A proline in a target loop, surrounded by aromatic side chains from the binder, marks this site on a response regulatory domain-containing protein. The same loop offers a valine and exposed backbone, while a nearby helix presents tyrosine, methionine and acidic residues.

Target sequence: MPTASILVLEDEDLIRDLLTTVLEDAGFKVTAFQTADQGCDFLETHPGEVNMVVSDIRMPGKMDGYDLSMLAAERWPALPILLTSGFSGRDLVLGPNVEFLPKPWTSERLLNKVNKSLHIH

Starting binder, a nanobody: QWQLVESGGGLVQAGGSLRLSCTASGFTISDYGTGWYRQTAGNEREWVAFIFTSGSTNYADSVKGRFTISRDNAKNTVYLQMNSLKPEDTAVYYCATYRRVGGEHLQYWGQGTPVTVSS

Modelled complex:
Amino acid sequence: MPTASILVLEDEDLIRDLLTTVLEDAGFKVTAFQTADQGCDFLETHPGEVNMVVSDIRMPGKMDGYDLSMLAAERWPALPILLTSGFSGRDLVLGPNVEFLPKPWTSERLLNKVNKSLHIH
Amino acid sequence: QWQLVESGGGLVQAGGSLRLSCTASGFTISDYGTGWYRQTAGNEREWVAFIFTSGSTNYADSVKGRFTISRDNAKNTVYLQMNSLKPEDTAVYYCATYRRVGGEHLQYWGQGTPVTVSS
């Protein structure tokens, strides 16, 4: 019943807009930033308001999406995180509650991962 | 040259226990987070347990209450104590750590130690 809130972290404007559109069309509330640093600040100042993070790995700033995923796994252990990247994640060491979605992705694959992480349908 | 070596795997009956070891060389294991993962043939590696640099731990739902991850800094080793083993726990178990060097994320995996739980 409550609208799930997804935090999107993606430095490329077109990809960030696409992620936002696909997720909003599916009924989610989206907050989006260009950097993992901004995402981390939002999580710290809005406790309990974010239900999931979808983040690219490589982004400019002090931390990238991978760094955020490891910090969040300890700081917010119930917060699911979906990392996206243009290279294979087969050998990535993923923390608790972290999933991987390789680029390119379809809306269907993205939404399947998101719904699974949020335990929807 | 960073290396992780797993040991302690083997054959055990359901309900039994095993302790896996992950010994690091070339670096101090407590400076990094370390995870245990497992893999069955034809499937992706599945996260099992994680110990953070702080000493905080977290576990997959399927092993909570049965498995315990711990670290012995004097031995440069991370352990996975596996109790109340089930046939579904049969897999090759890997330990892994990561570090960031010059903007790159480097992943370090051990060779794996096989665990077979017979019914």

Numbering runs sequentially along each chain and follows no antibody scheme. At the start, binder W47, F50, F52 and N58 gather around that proline, target P96. Binder Y37, Q107 and W109 hydrogen-bond to the loop's backbone, and CDR3 reaches target D64, Y66, D67 and M70.

All structures and outcomes come from a prediction model and its scoring of the interface, without experimental confirmation. Every substitution is made in the binder, on the best design so far, called the parent sequence.

## Design 1: D31T

Binder D31, in CDR1, has no steady contact with the target. What does D31T do?

Prediction: The design scores above the start, and D31T is carried forward. T31 makes no steady contact either, so the contacts do not explain the gain.

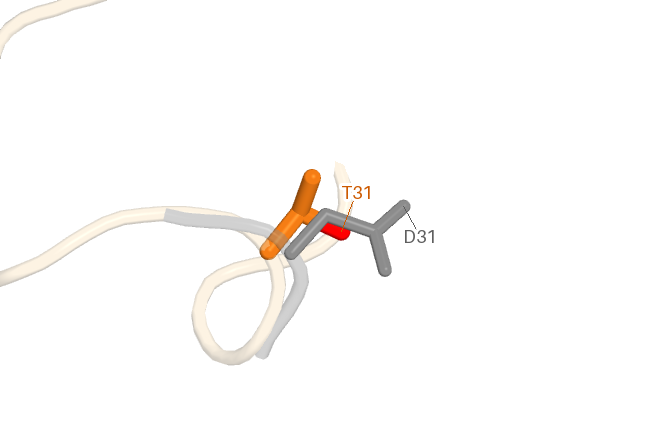
D31T, with the old side chain gray and the new one orange; target residues, blue in other close-ups, are too distant to be drawn. Each close-up shows one of several predicted models, with close polar atoms joined by dashes; the description keeps to bonds found in a majority of the models.

## Design 2: S56T

In CDR2, S56 rests against target E74 and hydrogen-bonds to it. How does S56T fare?

Prediction: The score is about level, and the parent sequence keeps S56. Threonine also bonds to target E74, suggesting that either hydroxyl serves.

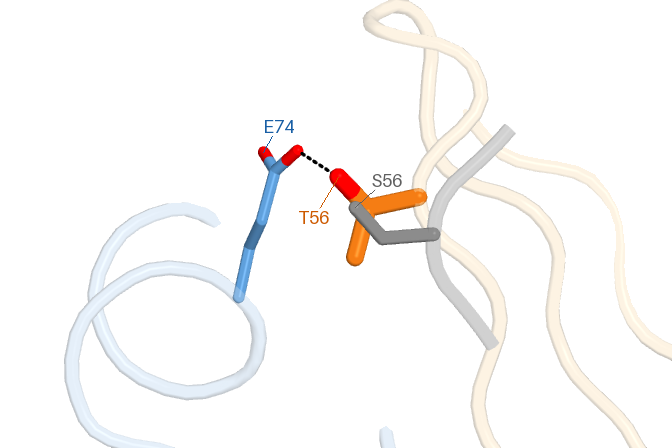
S56T beside target E74.

## Design 3: Y98F

Y98, in CDR3, lies against target Y66, M70 and V93. What happens when Y98F removes its hydroxyl?

Prediction: The design is far inferior by the score, so Y98 stays. The model cannot place the binder with confidence. The hydroxyl has no steady hydrogen bond to the target in this parent sequence, leaving the size of the loss unexplained.

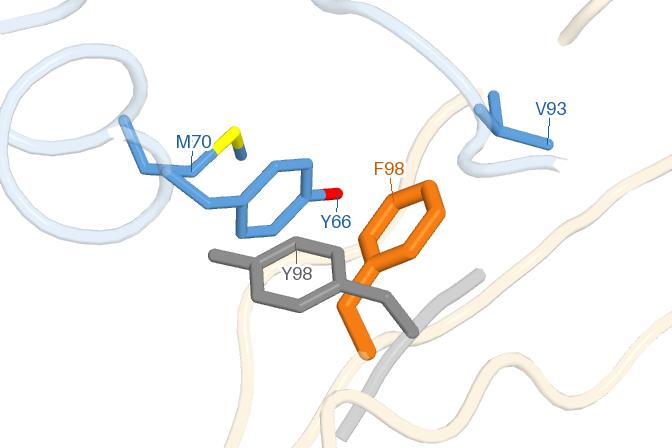
Y98F with target Y66, M70 and V93.

## Design 4: Y98M and R100E

Y98 touches target Y66, M70 and V93, while its CDR3 neighbor R100 forms a salt bridge with target D67. What follows from Y98M plus R100E?

Prediction: The pair is computed to be strongly unfavorable and is dropped. No reliable arrangement of the complex emerges. Glutamate may repel target D67, but its effect cannot be separated from the loss of the ring at position 98.

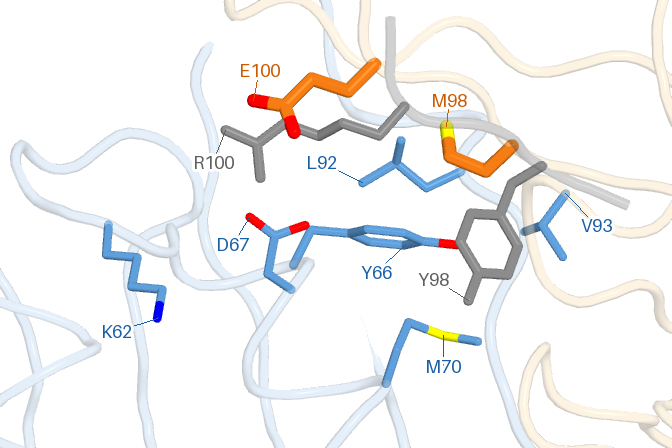
Y98M and R100E among target Y66, D67, M70 and V93.

## Design 5: G33H

G33, in CDR1, has no side chain and no lasting target contact. What comes of G33H?

Prediction: The modelled interaction gets stronger, and H33 joins the parent sequence. H33 and binder F50 now both touch target M70, and binder Q107 leans on target Y66. Better coverage of the hydrophobic methionine plausibly outweighs the loss of binder S56's contacts with target E74 and binder E104's salt bridge to target R58.

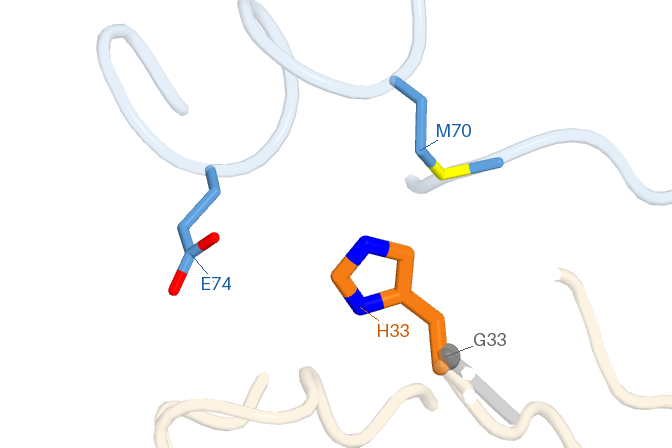
G33H near target M70 and E74.

## Design 6: Y98L

Y98 now hydrogen-bonds to target D67 as well as touching target Y66, M70 and V93. How does Y98L compare?

Prediction: It scores below the parent sequence and is not kept. Leucine retains the hydrophobic partners but cannot bond to target D67, and binder Q107 stops leaning on target Y66. These losses may account for the decline, although binder S56 regains its bond to target E74.

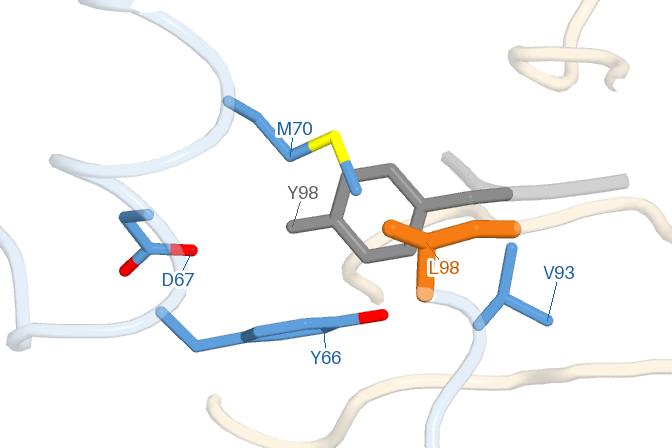
Y98L with target Y66, D67, M70 and V93.

## Design 7: Y98V and R100H

Both Y98 and R100 engage target D67, and Y98 also meets target Y66, M70 and V93. What is the effect of Y98V with R100H?

Prediction: This design is superior by the score, and both substitutions are carried forward. V98 touches target Y66 and V93, while H100 lies against target D64 and Y66 and hydrogen-bonds to that aspartate. Binder F52 reaches target M70 and binder S56 returns to target E74, though binder H105 loses its bond to target D64 and binder Q107 leaves target Y66. The smaller side chains may let the loops settle differently, but this design alone cannot divide the credit.

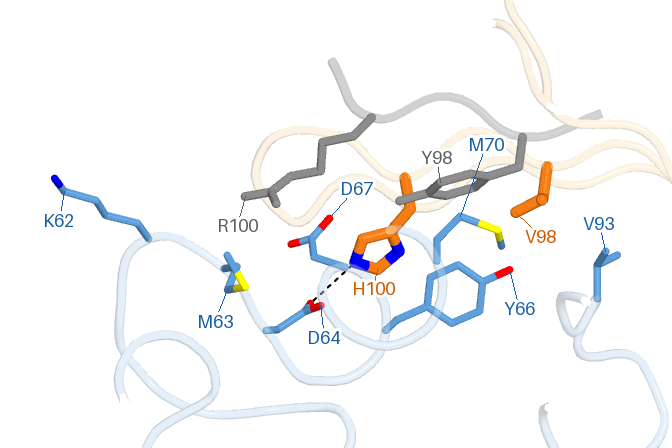
Y98V and R100H among target D64, Y66, D67, M70 and V93.

## Design 8: F50H

F50, in CDR2, covers target M70, G95 and P96. What does a different ring, F50H, do here?

Prediction: The design falls far below the parent sequence, which keeps F50. The binder's position becomes uncertain. A smaller, polar ring is probably a poor match for this largely nonpolar patch.

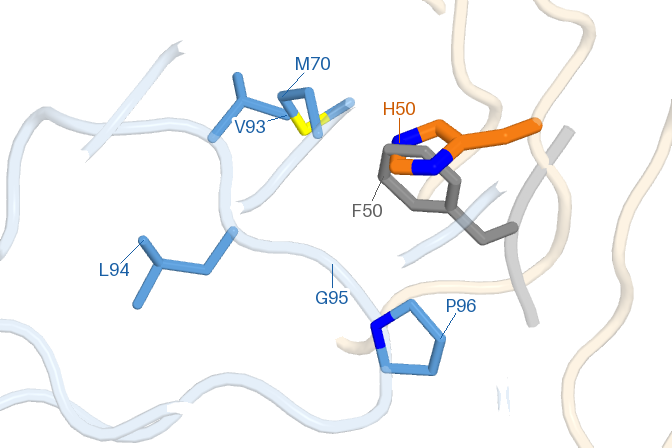
F50H with target M70, G95 and P96.

## Design 9: Q107I

Q107, in CDR3, hydrogen-bonds to the backbone of target D91 and V93 and touches target L92 and V93. How does Q107I score?

Prediction: The modelled interaction gets much weaker, and Q107 stays. Isoleucine touches only target L92. Binder H100 also shifts from target D64 to D67, and binder F52 leaves target M70. The likely cause is that a hydrocarbon side chain cannot replace the amide's bonds to the target backbone.

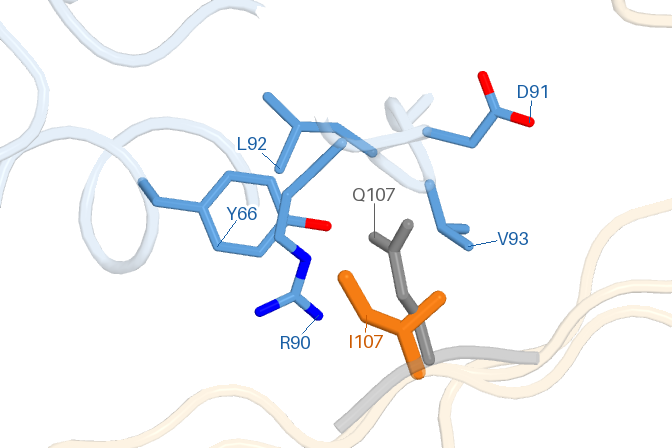
Q107I beside target D91, L92 and V93.

## Design 10: V98Y

V98 sits against target Y66 and V93. What happens when V98Y restores tyrosine with H100 in place?

Prediction: The reversal is computed to be unfavorable, so V98 remains. Tyrosine recovers its contact with target M70 and its bond to target D67, but binder H100 moves from target D64 to D67 and binder F52 loses target M70. Valine seems to help by leaving room for other binder residues, even though tyrosine itself touches more of the target.

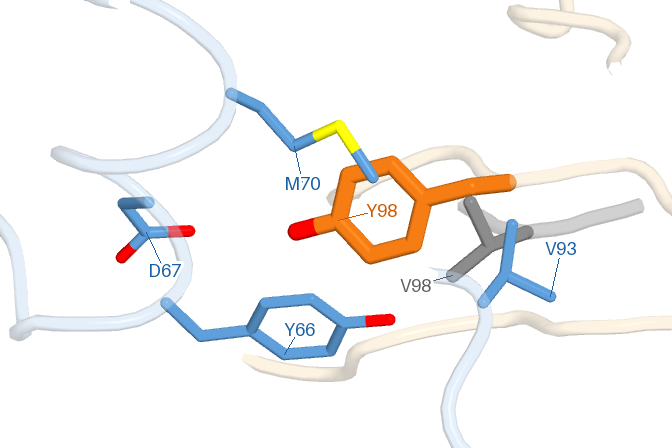
V98Y with target Y66, D67, M70 and V93.

## Design 11: F50L and H105G

F50 contacts target M70, G95 and P96, and H105, in CDR3, contacts target Y66 and L92. Where does F50L plus H105G rank?

Prediction: It scores far below the parent sequence, and neither substitution is kept. The model finds no dependable placement. Each change removes a ring from the interface, so either or both could be responsible.

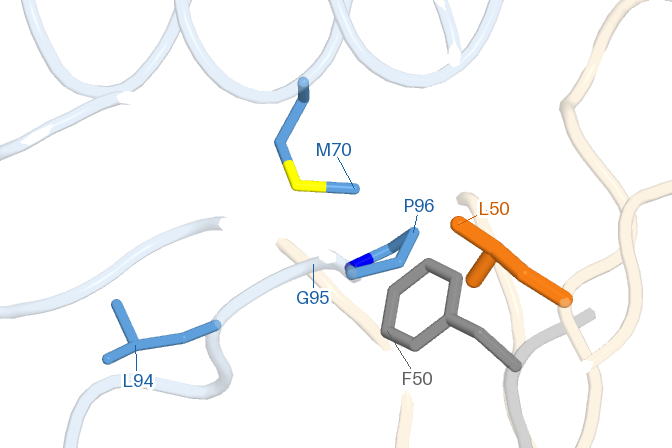
F50L near target M70, L94, G95 and P96.

## Design 12: H100F

H100 lies against target D64 and Y66 and hydrogen-bonds to the aspartate. What is the result of H100F?

Prediction: The modelled interaction becomes much weaker, and H100 is retained. Phenylalanine touches target D67 instead, and binder F52 loses target M70. A ring alone appears insufficient in this acidic corner, where histidine can also donate a hydrogen bond.

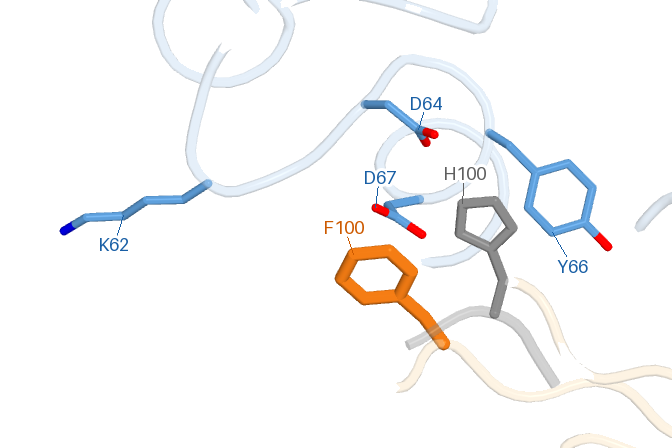
H100F among target K62, D64, Y66 and D67.

## Design 13: H100R

With V98 present, H100 engages target D64 and Y66. How does H100R, a return to the starting residue, compare?

Prediction: Arginine is inferior by the score and is not adopted. Its salt bridge to target D67 returns, and binder H105 bonds to target D64 and D67, but binder F52 comes off target M70. Histidine's compact fit may matter more than arginine's charge. Together with design 10, this indicates that V98 and H100 each contribute when the other is present.

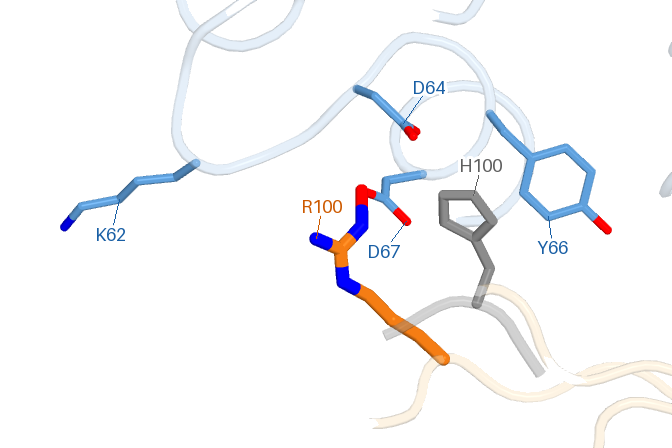
H100R among target K62, D64, Y66 and D67.

## Design 14: T31D

T31, in CDR1, has no lasting contact with the target. What does reversing it with T31D do now?

Prediction: The score is essentially unchanged, and T31 stays. Aspartate likewise finds no steady partner, so threonine's earlier advantage may depend on the rest of the sequence.

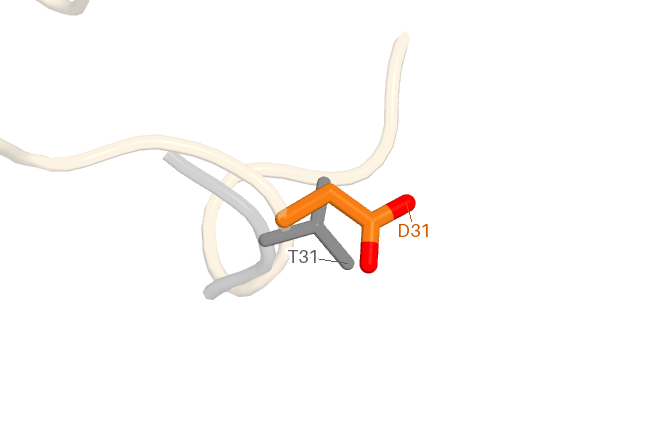
T31D, with no target residue near enough to be drawn.

## Design 15: H33V and N58E

H33 touches target M70, and N58, in CDR2, touches target P96. How do H33V and N58E fare together?

Prediction: They are computed to be highly unfavorable, and the parent sequence stands. The complex cannot be modelled with confidence. Valine may fall short of the methionine, or glutamate may bring an unpaired charge beside the proline, but neither is tested alone.

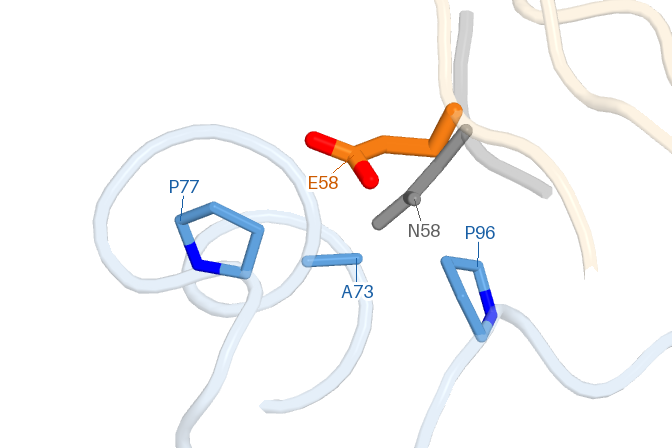
N58E near target A73, P77 and P96.

## Design 16: T97W and Q107R

In CDR3, T97 only grazes target V93, while Q107 bonds to the backbone of target D91 and V93. What does T97W with Q107R bring?

Prediction: The design scores far below the parent sequence and is set aside. W97 still only brushes target V93. R107 gains a salt bridge with target D91 but lacks the bond to target V93, while binder W109 loses target D91 and binder F52 loses target M70. Disrupted backbone bonding may outweigh the new charge pair, although the bulky tryptophan could also contribute.

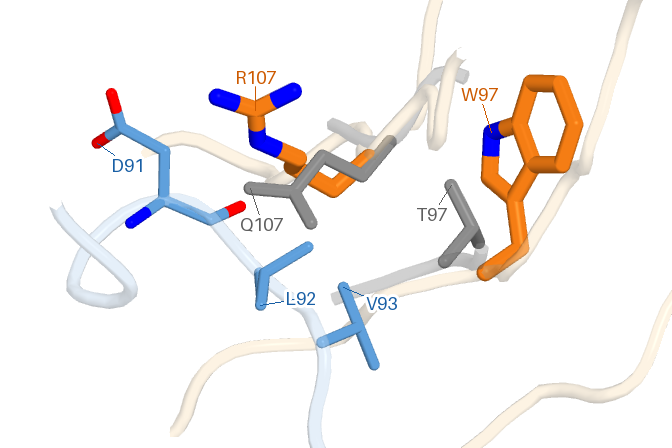
Q107R and T97W with target D91, L92 and V93.

## What the predictions favor

The best design overall is design 7, which carries D31T, G33H, Y98V and R100H. It scores far above the start, and its interface is predicted with confidence.

Final sequence: QWQLVESGGGLVQAGGSLRLSCTASGFTISTYHTGWYRQTAGNEREWVAFIFTSGSTNYADSVKGRFTISRDNAKNTVYLQMNSLKPEDTAVYYCATVRHVGGEHLQYWGQGTPVTVSS

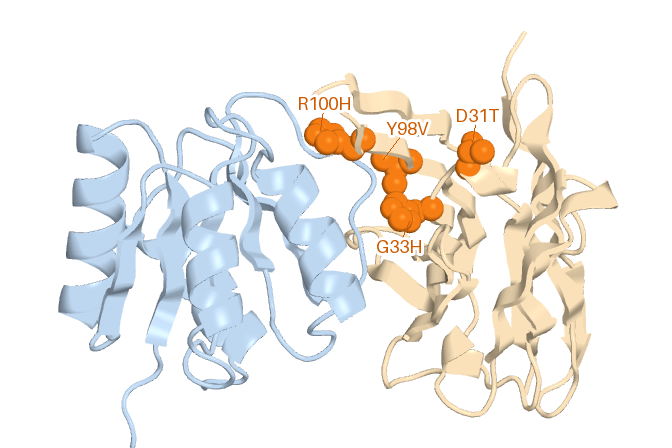
The whole final complex, with the target pale blue, the binder pale orange and the side chains that differ from the start as orange spheres.

The predictions favor aromatic cover over target M70 and P96. Binder F50 and F52 span both, with H33 on the methionine and W47 on the proline. Beside them, the small hydroxyl side chains of binder S54 and S56 bond to target E74, and threonine does about as well at position 56.

Along the target loop from D91 to L94, the favored binder supplies hydrogen bonds to the backbone through Y37, Q107 and W109. Near target Y66, the predictions prefer a compact valine at binder position 98, paired with a histidine at 100 that bonds to target D64.

They argue against histidine at binder position 50, isoleucine at 107, phenylalanine or arginine at 100, and tyrosine at 98 alongside H100. On this target, a new salt bridge or a larger side chain is not expected to pay if it displaces the backbone hydrogen bonds or the cover over target M70.